# Fitting a minibinder to a Burkholderia immunity protein

How can a small helical protein grip a surface where oily and charged groups lie side by side? This site on a Burkholderia immunity protein mixes aromatic, aliphatic and polar side chains across strands and loops. A binder must cover the nonpolar patches without stranding the charges.

Target sequence: MPKTISKQMTAEQQAILMHFTEIGLKWVAGQMSFEEVTRRLGKPEFHSEQIDIIEYAYFPEKVMSISFIFNKLRSTLGKPSIDTFSIEVRDDVRTNIPYERFDRLGLHKVVRGESIDGVRTETADFFYPTGIAQVYGIRPKNSVTFSYRLPLNPDSKFDVYAGFGYLGEWVSESGEWTLNNFRNAVDLRSLTIGRRYLTPEELRQRQQVKRQKYGEMNLCTGMICPETGLWEGWSKNGPTGQFYLEAGRRFPDVRTIPAQVHWYCEHVPGRWMWLKEDDRHKS

Starting 69-residue minibinder: LPFLSAISQELQDEIRRRVYDAKSPEEALAWIGEVLAKGNEAQQRAIRYVARKALAFNFGEKAHNRLKP

A model of the two together, with the target as the first chain:
Amino acid sequence: MPKTISKQMTAEQQAILMHFTEIGLKWVAGQMSFEEVTRRLGKPEFHSEQIDIIEYAYFPEKVMSISFIFNKLRSTLGKPSIDTFSIEVRDDVRTNIPYERFDRLGLHKVVRGESIDGVRTETADFFYPTGIAQVYGIRPKNSVTFSYRLPLNPDSKFDVYAGFGYLGEWVSESGEWTLNNFRNAVDLRSLTIGRRYLTPEELRQRQQVKRQKYGEMNLCTGMICPETGLWEGWSKNGPTGQFYLEAGRRFPDVRTIPAQVHWYCEHVPGRWMWLKEDDRHKS
Amino acid sequence: LPFLSAISQELQDEIRRRVYDAKSPEEALAWIGEVLAKGNEAQQRAIRYVARKALAFNFGEKAHNRLKP
Repeated sequence: MPKTISKQMTAEQQAILMHFTEIGLKWVAGQMSFEEVTRRLGKPEFHSEQIDIIEYAYFPEKVMSISFIFNKLRSTLGKPSIDTFSIEVRDDVRTNIPYERFDRLGLHKVVRGESIDGVRTETADFFYPTGIAQVYGIRPKNSVTFSYRLPLNPDSKFDVYAGFGYLGEWVSESGEWTLNNFRNAVDLRSLTIGRRYLTPEELRQRQQVKRQKYGEMNLCTGMICPETGLWEGWSKNGPTGQFYLEAGRRFPDVRTIPAQVHWYCEHVPGRWMWLKEDDRHKS
Repeated sequence: LPFLSAISQELQDEIRRRVYDAKSPEEALAWIGEVLAKGNEAQQRAIRYVARKALAFNFGEKAHNRLKP
């Protein structure tokens, strides 16, 4: 708990926080470049480069610290990757921002066990009492996290999650530690919006699901390619070559002989199998 | 941030409080110097980060530039 809370955010300061949050969400989602962020918000007031991260920060009204964090250890095309947007409110400032104010962001409240994509499921609840020690009957702390996920295209290589940390009060000592028993959840202390990059295994599983789906369609020469990506052509004697093919185009004939066996061969009608998404131009 | 694990959360909070309550950058820098003198290299890196960010927050760019990254 903060030692002193001596003042409240003005309506203008609340609006600034909401505006930065909207921009931060777009940045994390890949919908706004950092160059556009700085064009809209101005030059960052703080810059730090460490071995593992790059941070740019803003300190609006000196009541909150807003950070844009890149990961240097995870790079794409030699560039640090987008990692985390966060806001931390000065400990002597009460925000008076109900969590419902964020409903306009288009976030989905996470529900434990809910399917993300038929293969993965949510592992967290929307309402998470922070620092709970319920095992020993200890009263939980007055802080909670409201957890969200941003819906993205099914082809995204990452998920976007948001957590909004609040202070409030528990009403019932004998009751359940639920949202209905948590009062005055209007004191936002921090928020984080970050990327969770899919693991290599999760990406492989996505491709396997697609390979099975498209394999059931029995896709052959002359049929319409359903999705841009890397496809493998199969002759009667097995696979003979891999090619990037474009959605909406018709599947071509396949090689009759693998290229490593002979550079030239006849092409004949054949079967096409999905291998992976086209990521040659994605960052 | 992994490099911050070199110092306790309590120390991080104290650094911020000392900077935020200081009347001038000079007052904060004096205390920060004393804390730096007690730390090893990893601790000093973490202390400088927390202090520089707090100085930039409370006093602006010129103040934090008086402390190396």

All structures and binding outcomes here are computed, and none has been measured.

## Trial 1: F57Y

Binder F57, in helix 4, packs against target F59, K62, V63, M64, S65 and R90. What does a tyrosine here do to target engagement?

Prediction: Probably little or nothing, so F57 stays.

Tyrosine hydrogen-bonds to the backbone of target K62 and M64 but loses the packing against V63, S65 and R90. The gains and losses may cancel.

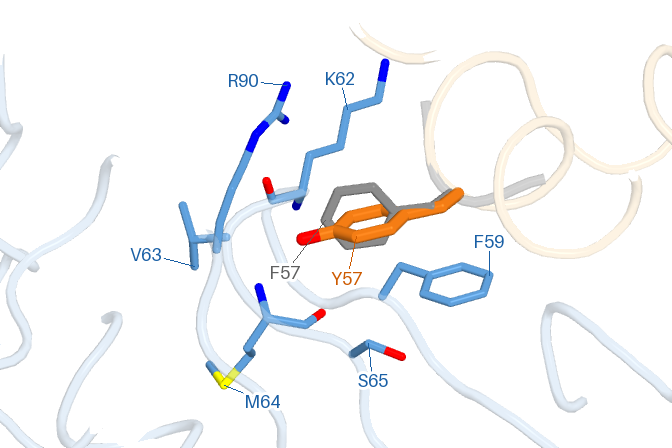
F57Y beside target F59, K62, M64 and R90, with the old side chain gray, the new one orange and target residues blue. In every panel, a dashed line is a polar contact in that particular model; the discussion ignores those that don't recur across predictions.

## Trial 2: R17N

Binder R17, in helix 2, has no lasting contact with the target. Does R17N gain or lose affinity?

Prediction: Neither; modelled affinity is about the same, and R17 stays.

Asparagine only grazes target K3, so this position probably contributes little.

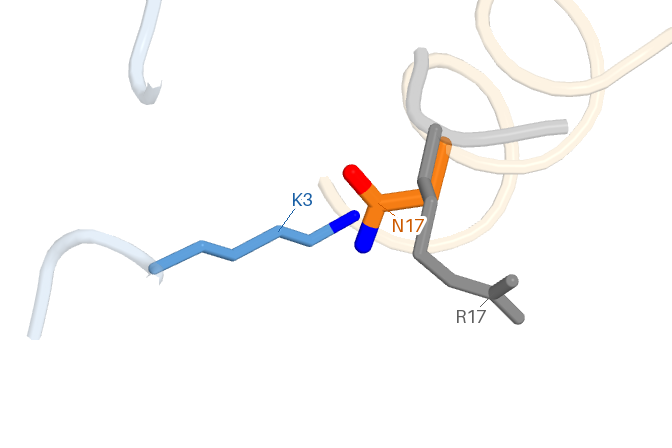
R17N near target K3.

## Trial 3: P2R and Y49H

Binder P2, in helix 1, brushes target D52. Binder Y49, in helix 4, packs against target F46 and S48 and hydrogen-bonds to E55. Should this pair be avoided?

Prediction: Not necessarily; it looks neutral, and is not carried forward.

Arginine skims target D52 and L73. Histidine still packs against F46 and hydrogen-bonds to both S48 and E55, so a polar ring may stand in for tyrosine, though the substitutions' separate effects are unknown.

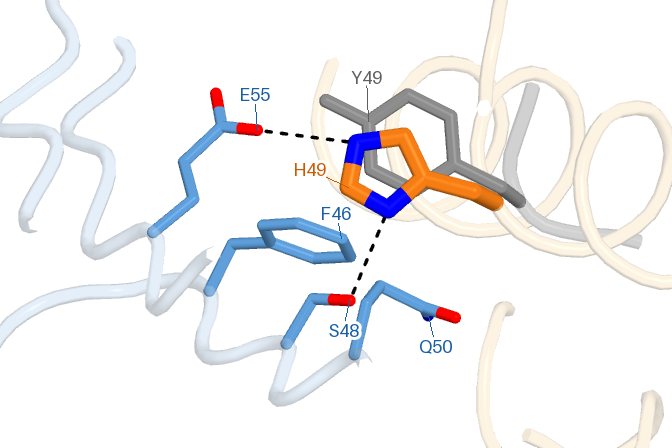
Y49H among target F46, S48, Q50 and E55.

## Trial 4: P2L

Binder P2, with its slight touch on target D52, now changes alone. Would you keep a leucine here or drop it?

Prediction: Keep it; computed binding improves, making this the best design so far.

Leucine packs against target D52 and forms a backbone hydrogen bond with it, while binder K53 gains packing against target E55. Removing proline's ring may help the backbone settle, but arginine made no such bond, so the side chain probably matters too.

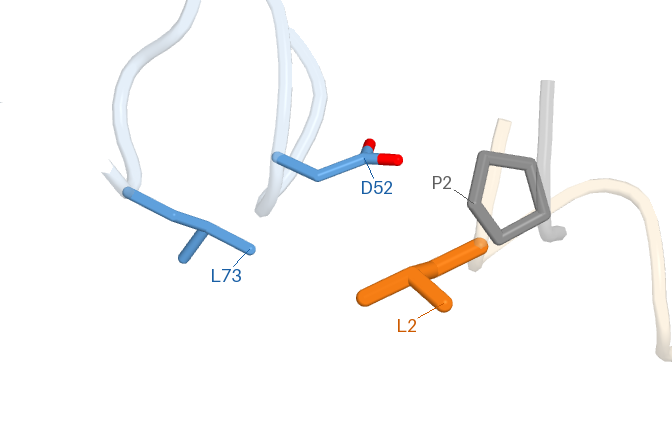
P2L near target D52 and L73.

## Trial 5: R52M

Binder R52, in helix 4, makes only glancing contact with target F46. How would you sum up the effect of R52M?

Prediction: Reduced binding is expected, so R52 stays.

Methionine touches F46 just as lightly, and binder L2 loses its packing against target D52. The effect may be indirect; the local contacts do not explain it.

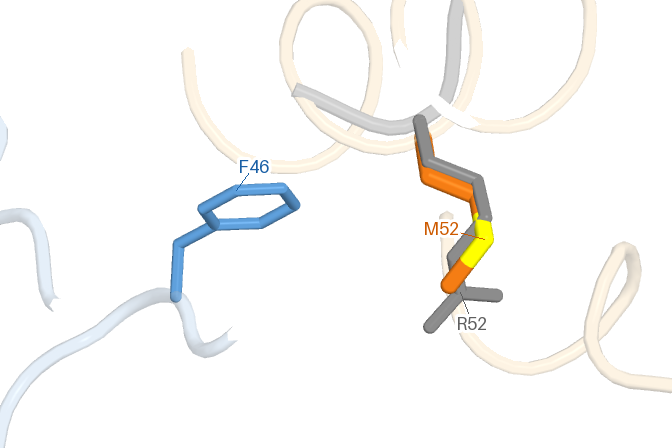
R52M beside target F46.

## Trial 6: L1M

Binder L1, in the loop that begins the chain, packs against target I53. What follows for engagement if it becomes methionine?

Prediction: Probably stronger engagement; L1M joins P2L in the best design so far.

Methionine packs against the same I53. A longer side chain may fit more comfortably, but no new contact accounts for the gain.

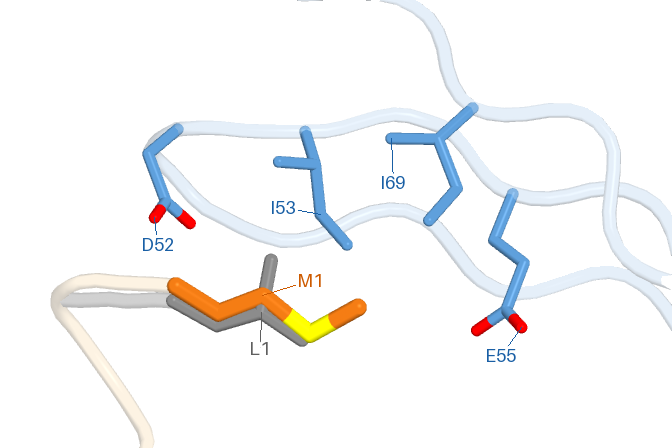
L1M near target D52, I53, E55 and I69.

## Trial 7: M1F

Binder M1 now rests on target I53. Does phenylalanine raise or lower affinity compared with the best design so far?

Prediction: Neither; computed affinity holds, and M1 stays.

The ring reaches target I69 as well as I53. Touching more residues need not improve a design.

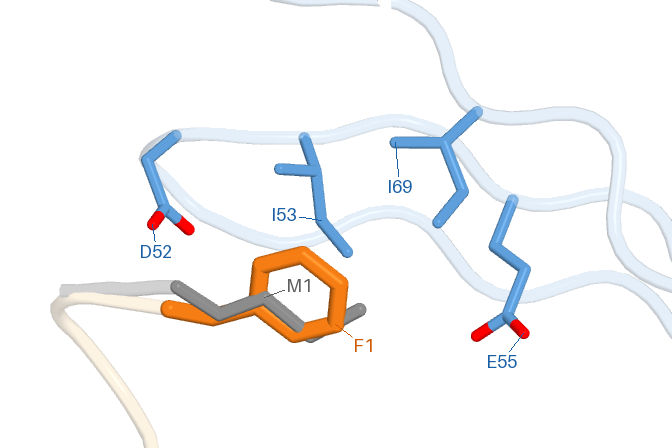
M1F near target I53 and I69.

## Trial 8: F3E and F57V

Binder F3, in helix 1, packs against target Q50 and I53, while binder F57 lies in the patch lined by target F59, K62 to S65 and R90. Is this pair one to avoid?

Prediction: Yes; modelled binding drops sharply, and both phenylalanines stay.

The binder can no longer be placed reliably, so its contacts are unknown. Glutamate puts charge where a ring packed, and valine is probably too short to fill the other patch. Either or both could be responsible.

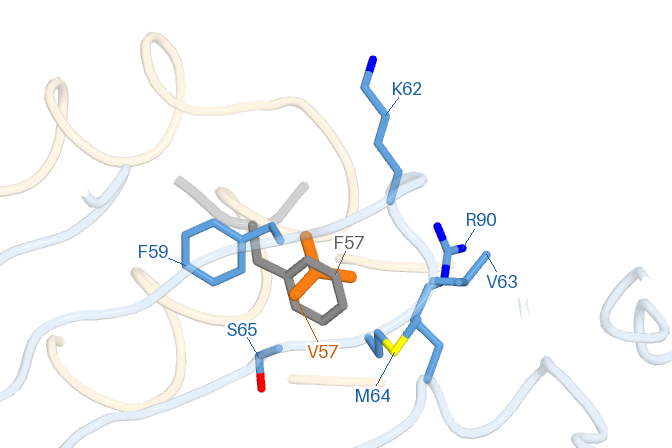
F57V with target F59, K62, V63, M64, S65 and R90.

## Trial 9: Y20R

Binder Y20, in helix 2, just brushes target R90. Would you keep Y20R or drop it?

Prediction: Either way, expected binding hardly shifts; Y20 stays.

Arginine forms a salt bridge with target D91. Such a bridge may only repay the cost of drawing two charges away from water.

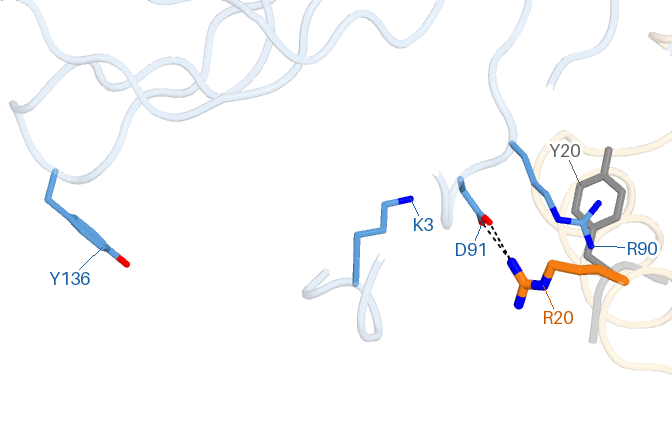
Y20R near target R90 and D91.

## Trial 10: Y20F and H64M

Binder Y20 lies lightly against target R90, and binder H64, in helix 5, packs against target F46. What is the overall consequence of replacing both?

Prediction: Enhanced binding in the model; both enter the best design so far.

Phenylalanine packs against target R90 and D92, and methionine keeps the F46 contact, although binder N58 loses a hydrogen bond to R90. Better nonpolar packing may explain the gain, but neither substitution can take the credit alone.

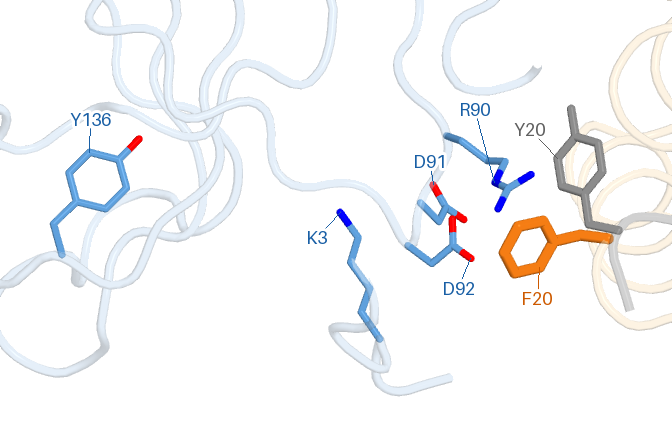
Y20F near target R90, D91 and D92.

## Trial 11: L2F

Binder L2 meets target D52 through packing and a backbone hydrogen bond. How does engagement respond to phenylalanine?

Prediction: Probably no change, so L2 stays.

Both interactions persist, and the extra bulk apparently adds nothing.

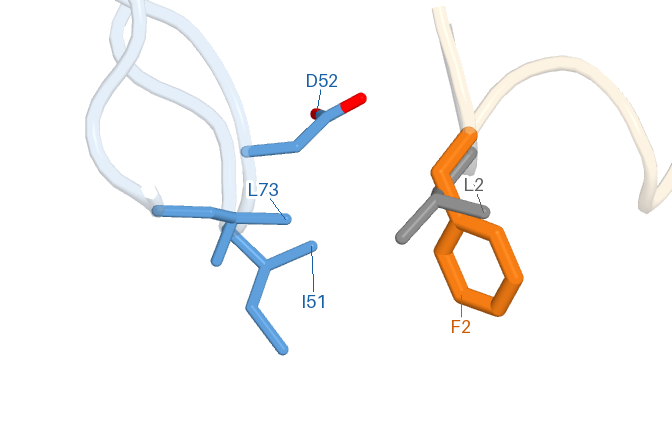
L2F near target I51, D52 and L73.

## Trial 12: F20R and M64A

Binder F20 packs against target R90 and D92, and binder M64 against target F46. Does this variant gain or lose affinity?

Prediction: It loses modelled affinity, so F20 and M64 stay.

Arginine forms a salt bridge with target D91, while alanine has no lasting target contact. Binder A56 gains packing against target F46, but binder F57 slips off target S65. The lost methionine contact is a plausible cause, though this pair cannot establish that.

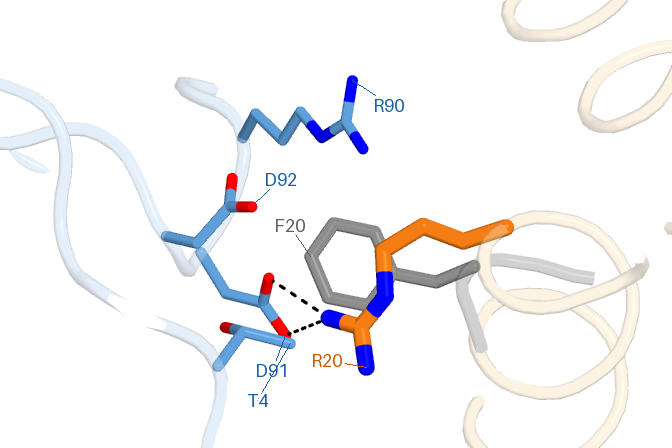
F20R near target R90, D91 and D92.

## Trial 13: Y49M

Binder Y49 packs against target F46 and S48 and hydrogen-bonds to E55. Should methionine be avoided here?

Prediction: Yes; computed binding falls steeply, and Y49 stays.

Methionine packs against target Q50 instead, giving up all three contacts, and binder F3 loses target I53. Since histidine was tolerated alongside P2R, this position seems to need a ring that can also hydrogen-bond.

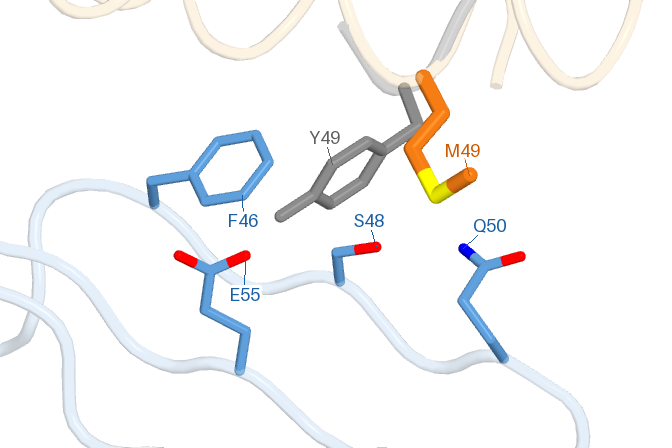
Y49M among target F46, S48, Q50 and E55.

## Trial 14: M1Q and G60P

Binder M1 packs against target I53, and binder G60, in a loop, grazes target K62. Would you keep this variant or drop it?

Prediction: Either way, modelled binding stays about level; neither substitution is carried forward.

Glutamine still packs against I53, suggesting that length may matter more there than oiliness. Proline has no lasting target contact, but binder A56 and F59 gain backbone hydrogen bonds with target K62. Opposing effects could be hidden in the pair.

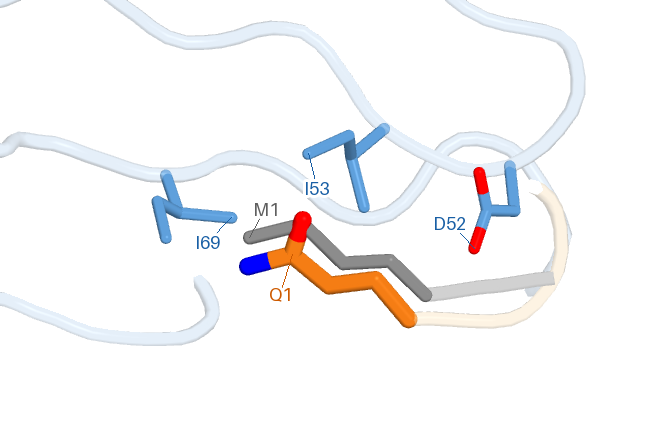
M1Q near target D52, I53 and I69.

## Trial 15: F20R

Binder F20, which packs against target R90 and D92, now changes with binder M64 left in place. How would you sum up the effect?

Prediction: Essentially unaltered binding is expected, and F20 stays.

The salt bridge with target D91 returns, apparently making up for the lost packing. This points to M64A as the likely cause of the loss in trial 12.

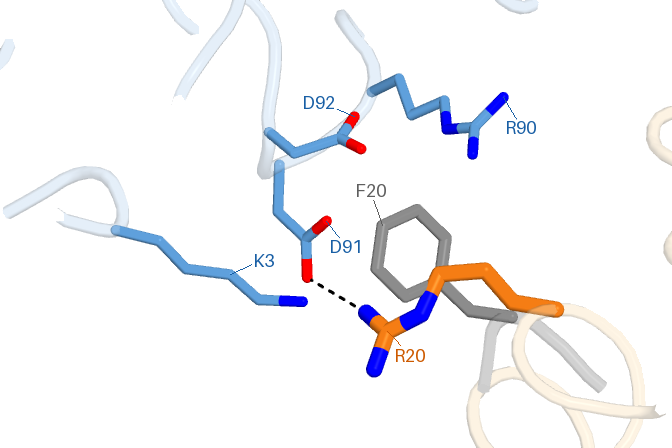
F20R near target K3, R90, D91 and D92.

## The resulting design

The best design overall comes from trial 10 and carries L1M, P2L, Y20F and H64M. It is predicted to bind far better than the start, with a confidently modelled interface.

Final sequence: MLFLSAISQELQDEIRRRVFDAKSPEEALAWIGEVLAKGNEAQQRAIRYVARKALAFNFGEKAMNRLKP

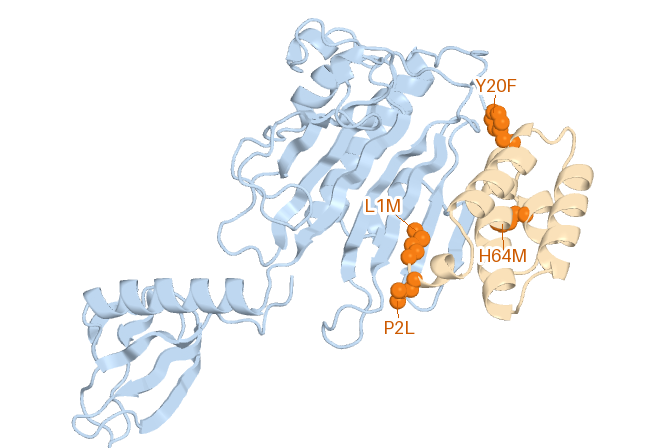
The final complex, with the target pale blue, the binder pale orange and side chains that differ from the start as orange spheres.

## What this target wants

The predictions favor an interface centered on binder helix 4. Position 49 suits a hydrogen-bonding ring that reaches target F46, S48 and E55, and position 57 suits phenylalanine or tyrosine against target F59, K62 and M64. Between them, binder K53, never varied, forms a salt bridge with target E55, hydrogen-bonds to S67 and packs against F46 and F59.

Around this core, the predictions favor methionine or phenylalanine at binder position 1 against target I53, leucine or phenylalanine at 2 against target D52, and methionine at 64 against target F46. Binder F3 covers target Q50 and I53, while position 20 accepts either an aromatic ring or arginine.

They argue against methionine at binder position 49 or 52, against combining F3E with F57V, and probably against shrinking position 64 to alanine.